# Fitting a minibinder to a KTSC domain

The surface this binder covers is a mostly helical patch on a KTSC domain-containing protein from Gammaproteobacteria. Aromatic and aliphatic side chains lie there alongside small hydroxyl groups and charges of both signs. The binder is a helical miniprotein of 71 residues.

Target sequence: MTKYRNLNGNSSVAGYEITPYHIDIVFNDNSLYRYDYGVTGQSHVETMKSLALRGWGLCSYIQRFVKKKYAAKSKYLSI

Starting binder: NMNKEIAEALKARLKSEDMATSFLEGLEKNIKKEKSPEAKRSLKEIARLGFGGFIGSARVQKALKKVEAAQ

Predicted starting complex, target first:
Amino acid sequence: MTKYRNLNGNSSVAGYEITPYHIDIVFNDNSLYRYDYGVTGQSHVETMKSLALRGWGLCSYIQRFVKKKYAAKSKYLSI
Amino acid sequence: NMNKEIAEALKARLKSEDMATSFLEGLEKNIKKEKSPEAKRSLKEIARLGFGGFIGSARVQKALKKVEAAQ
Repeated sequence: MTKYRNLNGNSSVAGYEITPYHIDIVFNDNSLYRYDYGVTGQSHVETMKSLALRGWGLCSYIQRFVKKKYAAKSKYLSI
Repeated sequence: NMNKEIAEALKARLKSEDMATSFLEGLEKNIKKEKSPEAKRSLKEIARLGFGGFIGSARVQKALKKVEAAQ
């Protein structure tokens, strides 16, 4: 899991993992969300990858456009 | 401006005609499924800010026009 740089300083996103067809997001409360091409949509996922790599705006994007459009939700286990 | 920052992140990463066209085609579909008029308007603005400068590509401009016209 890659640490989110949080360049704005106020994000609830702690980390992310990018794969070709999805992005996984871990929040500061250890919740894990998967956003994928099938459920979330390709363009949302690619936007989220771009914001994750840039280190800002990812949490705001999620809340504005994809808040309920995750493919899976679970607890993050730091293994 | 948040939409401008999102657009810049996309533009920095999706630089080729193929990438831009594929993204915009997917974005049109997302806009058509979106229930919020505000979200639709924001996604269209993001598309224009990110890809309006692709004026040398008829493919990208055609895809952008479809995004702007999406209902």

All structures and changes in binding described here come from computer prediction, with no laboratory measurement. Each design adds one or more mutations to the incumbent, the best binder so far.

## 1. A39F

Binder A39, in helix 3, rests against target F65. What happens when it becomes phenylalanine?

Result: The mutation is expected to reduce affinity sharply, and the starting binder remains the incumbent. No reliable complex is predicted. Two aromatic rings can pack well together, but the space beside target F65 probably suits only a small side chain.

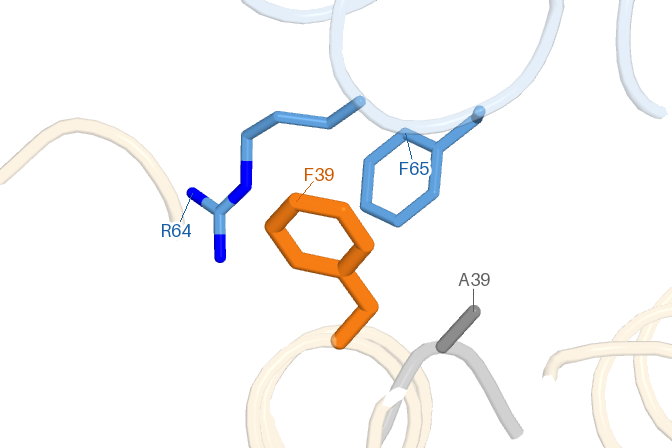
A39F beside target R64 and F65, with the old side chain in gray, the new one in orange and target residues in blue. Each close-up shows one of several predicted models, with close polar atoms joined by dashes; the description keeps to bonds found in a majority of the models.

## 2. E8P

Binder E8, in helix 1, only grazes target R54. How does proline fare here?

Result: This design is expected to be a much weaker binder and is dropped. Its placement on the target is uncertain. Proline lacks the backbone NH needed for helical hydrogen bonding, so a distorted helix is a likelier cause than the loss of a marginal contact.

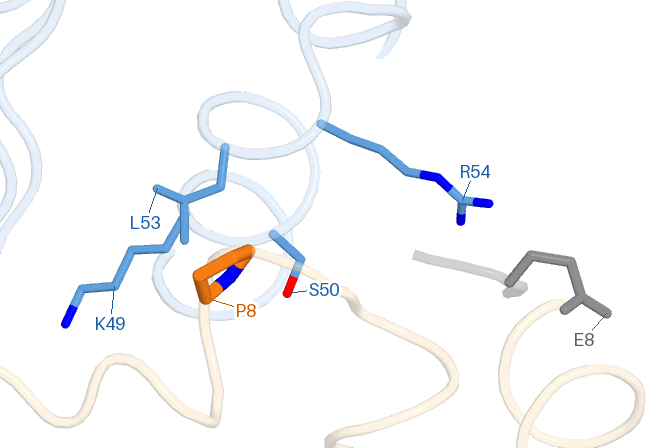
E8P, overlaid on the earlier pose, near target K49, S50, L53 and R54.

## 3. L10S

Binder L10, in helix 1, lies against target T47. What does a change to serine do?

Result: It is expected to reduce affinity greatly, so L10 stays. The prediction settles on no clear binding arrangement. Serine is short and polar, and probably leaves empty the space that leucine fills.

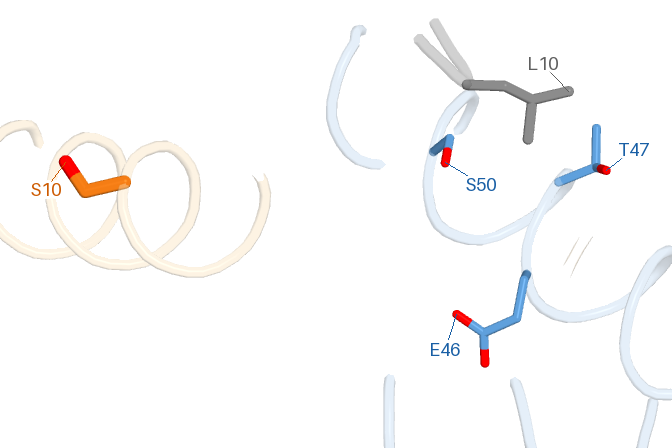
L10S, overlaid on the earlier pose, with target E46, T47 and S50.

## 4. R13A, G26S and N30E

Binder R13, in helix 1, forms a salt bridge with target E46 and hydrogen bonds to that residue's backbone and to target S50. It also leans on S50 and the like-charged K49. In helix 2, binder G26 brushes target S43, and binder N30 meets target H44. What follows from alanine at 13, serine at 26 and glutamate at 30?

Result: The combination is expected to be a far weaker binder, and the incumbent stands. Its contacts cannot be assigned reliably. Losing the arginine's network is a plausible cause, but the three mutations are not separated here.

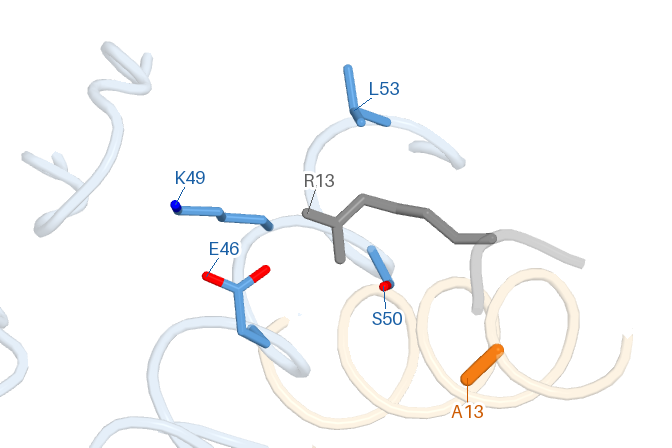
R13A, overlaid on the earlier pose, facing target E46, K49, S50 and L53.

## 5. L10R

What if binder L10, the helix 1 neighbour of target T47, becomes arginine?

Result: This is expected to reduce affinity steeply, and leucine is retained. No dependable pose emerges. Since both a small polar residue and a long charged one fare badly, the position seems to need moderate hydrophobic bulk.

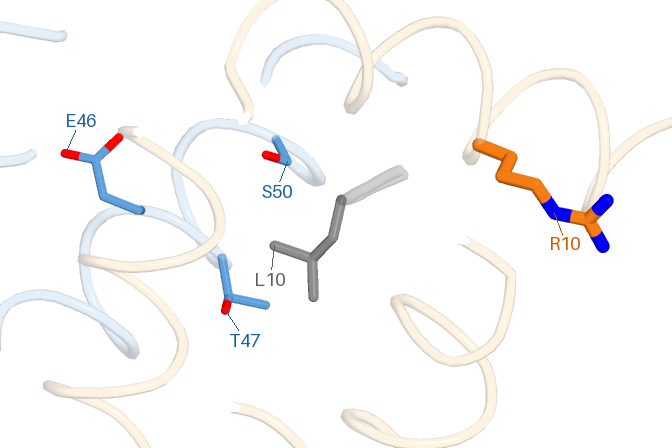
L10R, overlaid on the earlier pose, beside target E46, T47 and S50.

## 6. R13E

Binder R13 pairs with target E46 and also contacts target K49 and S50. What is the effect of reversing its charge with glutamate?

Result: The design is expected to be a much weaker binder and is set aside, with no trustworthy model of the complex. Glutamate might complement target K49, but it is shorter than arginine and would repel target E46. The pairing with E46 appears to matter more.

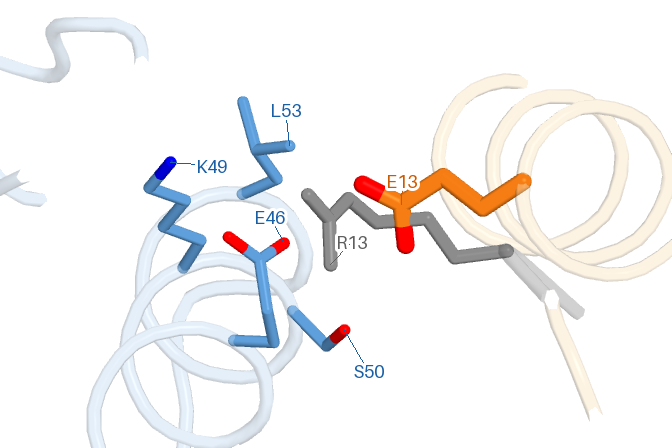
R13E, overlaid on the earlier pose, with target E46, K49, S50 and L53.

## 7. S22N

Binder S22, in helix 2, hydrogen bonds to target Q42. How does asparagine compare?

Result: Although the side chain stays polar, the mutation is expected to reduce affinity markedly, and S22 is kept. The bound geometry is unresolved. The larger amide may put its bonding atoms at an unsuitable distance or angle.

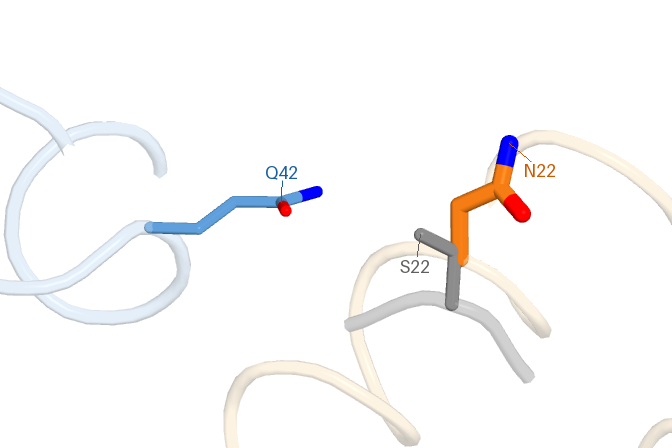
S22N next to target Q42.

## 8. E5P

Binder E5, early in helix 1, lies against the ring of target W56. What does proline do in its place?

Result: This design is expected to be a far weaker binder, so E5 remains. It cannot be positioned with confidence. Proline may both disturb the helix and remove the long side chain that reaches the tryptophan.

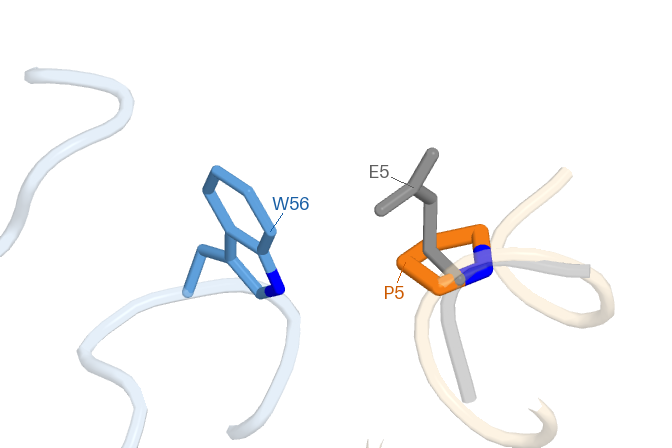
E5P, overlaid on the earlier pose, beside target W56.

## 9. E8A, K15G and G26K

Binder E8 in helix 1 and G26 in helix 2 make glancing contact with target R54 and S43, respectively. Binder K15, in a loop, has no lasting partner on the target. How do alanine at 8, glycine at 15 and lysine at 26 fare together?

Result: They are expected to reduce affinity greatly, and none is kept. No convincing complex appears. Lysine could crowd target S43, or glycine could loosen the loop, but the original contacts do not identify a cause.

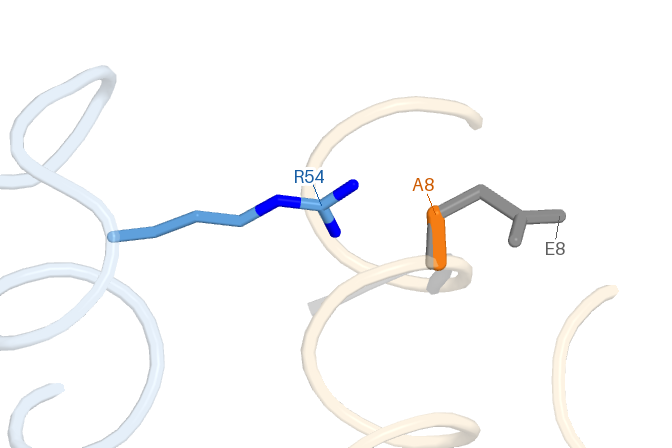
E8A, overlaid on the earlier pose, near target R54.

## 10. I6A

Binder I6, in helix 1, nestles against target L51 and Y61. What comes of changing it to alanine?

Result: The design is expected to be a much weaker binder, and I6 stays. Its binding mode is uncertain. A lone methyl group probably cannot cover the hydrophobic patch that isoleucine reaches.

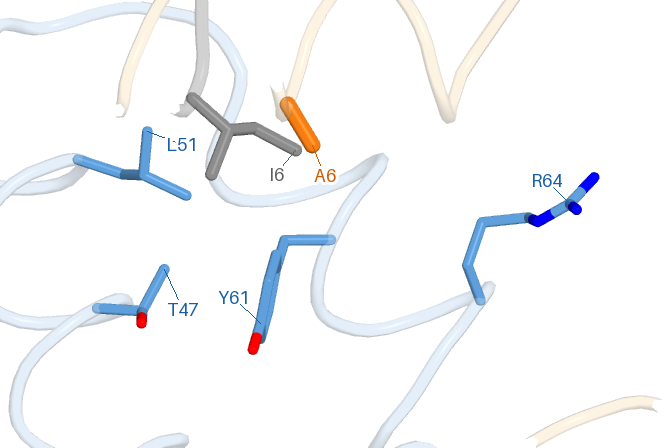
I6A among target T47, L51, Y61 and R64.

## 11. I6T, R13Q and L27I

In helix 1, binder I6 touches target L51 and Y61, while binder R13 engages target E46, K49 and S50. Binder L27, in helix 2, rests on target S43 and makes a backbone hydrogen bond to it. What happens with threonine at 6, glutamine at 13 and isoleucine at 27?

Result: The set is expected to reduce affinity sharply and is discarded. There is no reliable pose to inspect. Reduced hydrophobic bulk at 6 and lost positive charge at 13 would fit designs 10 and 6, though L27I may also contribute.

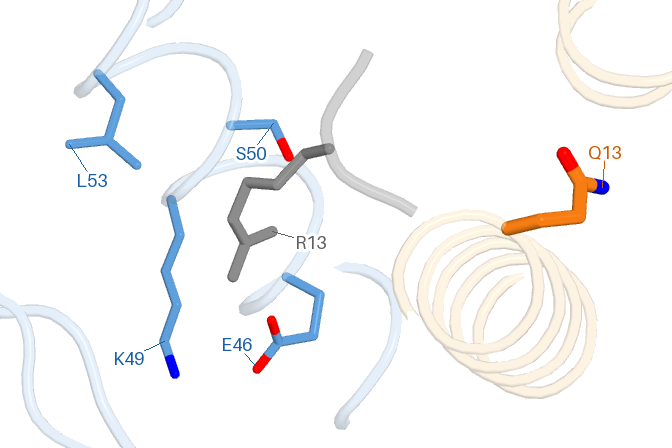
R13Q, overlaid on the earlier pose, facing target E46, K49, S50 and L53.

## 12. F23Y

Binder F23, in helix 2, sits against target S43 and E46, with a backbone hydrogen bond to S43. What does tyrosine do here?

Result: The mutation is expected to enhance affinity, and this design becomes the incumbent. Y23 keeps the ring's packing and hydrogen bonds to target T47, although the backbone bond to target S43 is no longer seen. Binder S22 also gains a backbone hydrogen bond to target Q42. The added hydroxyl probably helps by reaching a polar partner with little change in shape.

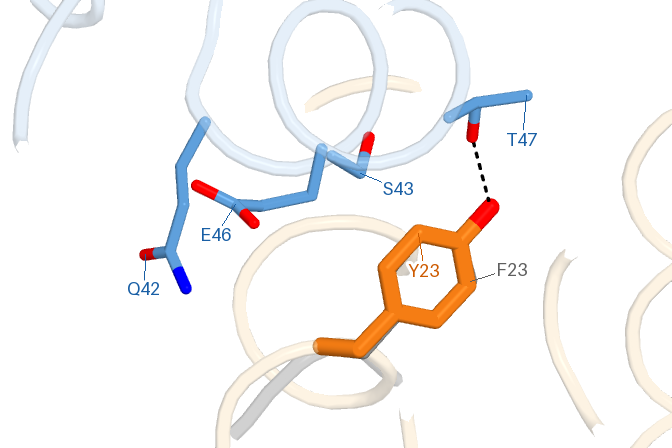
F23Y with target Q42, S43, E46 and T47.

## 13. E17V, G26S and S42D

In helix 2, binder E17 has no consistent target contact, and G26 skims target Q42 and S43. Binder S42, in helix 3, hydrogen bonds to target R64 and touches target F65. How do valine at 17, serine at 26 and aspartate at 42 perform?

Result: This design is expected to be a stronger binder, and all three mutations join Y23 in the incumbent. V17 still has no steady partner. S26 fits against target Q42 and S43 and hydrogen bonds to their backbone, while binder S22 loses its backbone bond to Q42. Binder D42 forms a salt bridge with target R64 and stays against F65.

The new polar contacts plausibly explain the gain, but no single mutation can be credited. G26S also appears in design 4, a reminder that a losing combination does not rule out each of its members.

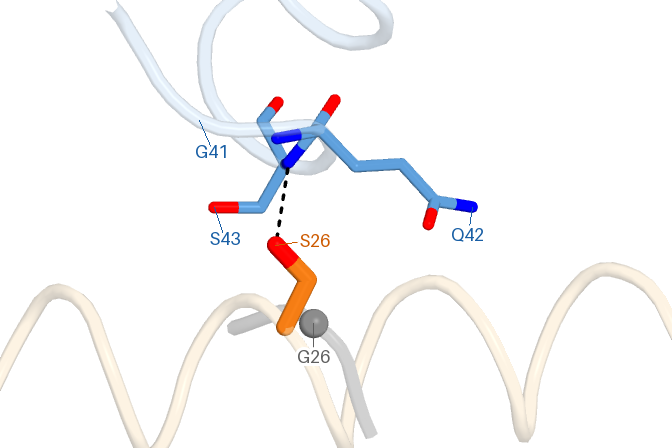
G26S beside target G41, Q42 and S43.

## 14. S16E, Y23F and D42K

Binder S16, in a loop, makes no stable target contact. Binder Y23 lies on target S43 and E46 and bonds to T47, while binder D42 pairs with target R64 and touches F65. What follows from glutamate at 16, phenylalanine at 23 and lysine at 42?

Result: Together they are expected to reduce affinity greatly, so design 13 remains the incumbent. The predicted docking is unreliable. Lysine would face a like charge in target R64, and phenylalanine removes the hydroxyl favored in design 12. Both may contribute, and the role of S16E is unknown.

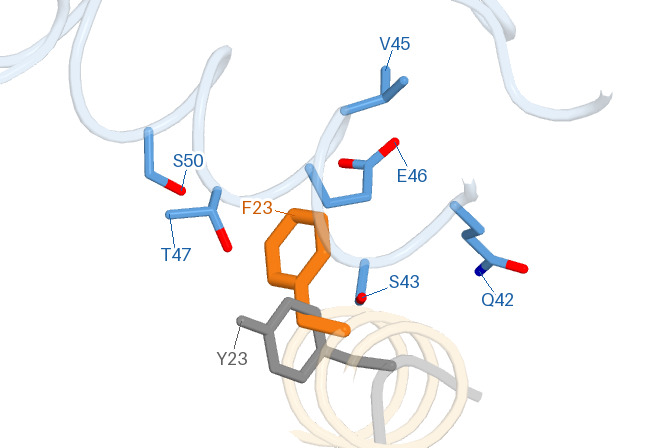
Y23F, overlaid on the earlier pose, with target Q42, S43, V45, E46, T47 and S50.

## 15. A9K

Binder A9, in helix 1, abuts target S50. How does lysine fare at this position?

Result: The design is expected to be a far weaker binder, and A9 is kept. No well-defined complex is predicted. Lysine may be too long for the gap, and it could bring positive charge close to target R54.

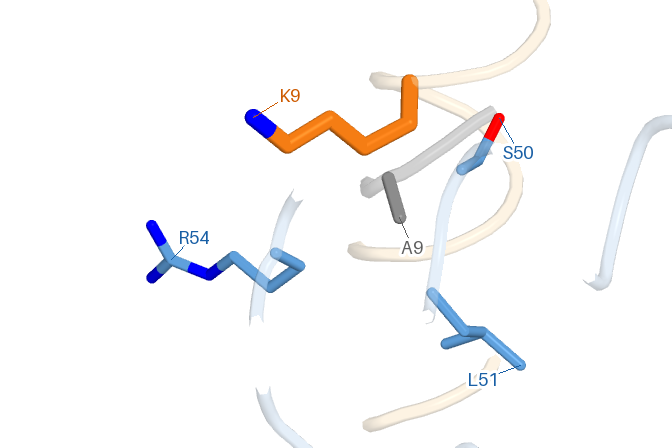
A9K near target S50, L51 and R54.

## 16. N30D

In the incumbent, binder N30 in helix 2 hydrogen bonds to target S43 and rests on target H44. What does aspartate change?

Result: It is expected to enhance affinity and is carried forward. D30 keeps both contacts, adds a hydrogen bond to the backbone of target S43 and comes against target G41. A carboxylate is a good acceptor for backbone NH groups near the start of a helix, which may explain the preference.

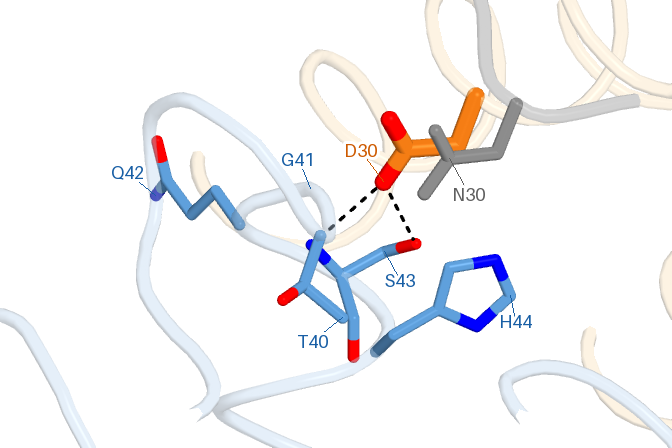
N30D with target T40, G41, Q42, S43 and H44.

## The resulting binder

Design 16 is the best overall. It carries E17V, F23Y, G26S, N30D and S42D, and is expected to be a much stronger binder than the starting sequence.

Final binder: NMNKEIAEALKARLKSVDMATSYLESLEKDIKKEKSPEAKRDLKEIARLGFGGFIGSARVQKALKKVEAAQ

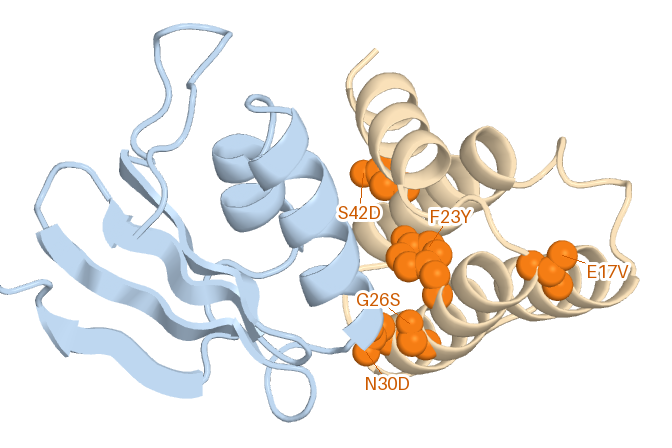
The whole final complex, with the target in pale blue, the binder in pale orange and side chains that differ from the start as orange spheres.

## What this target wants

On binder helix 1, the predictions favor hydrophobic bulk at I6, against target L51 and Y61, and at L10, against target T47. They also favor a small residue at binder position 9 and arginine at 13 to engage target E46 and S50. Binder E5 lies on target W56 and, in the final complex, pairs with target R54.

On helix 2, they favor closely fitted hydrogen bonding. Binder S22 meets target Q42, binder Y23 reaches target T47, and binder S26 and D30 bond to the backbone of target S43.

On helix 3, binder A39, D42, L43 and I46 gather around target F65, with a small side chain preferred at 39 and the acid at 42 facing target R64. Support for binder S26 and D42 comes only from combined mutations.

The predictions argue against proline in helix 1, bulky replacements for binder A9 or A39, asparagine at 22, loss of hydrophobic packing at 6 or 10, and like charges opposite target E46 or, less certainly, R64. They favor keeping the existing packing while adding small polar groups that have a partner within reach.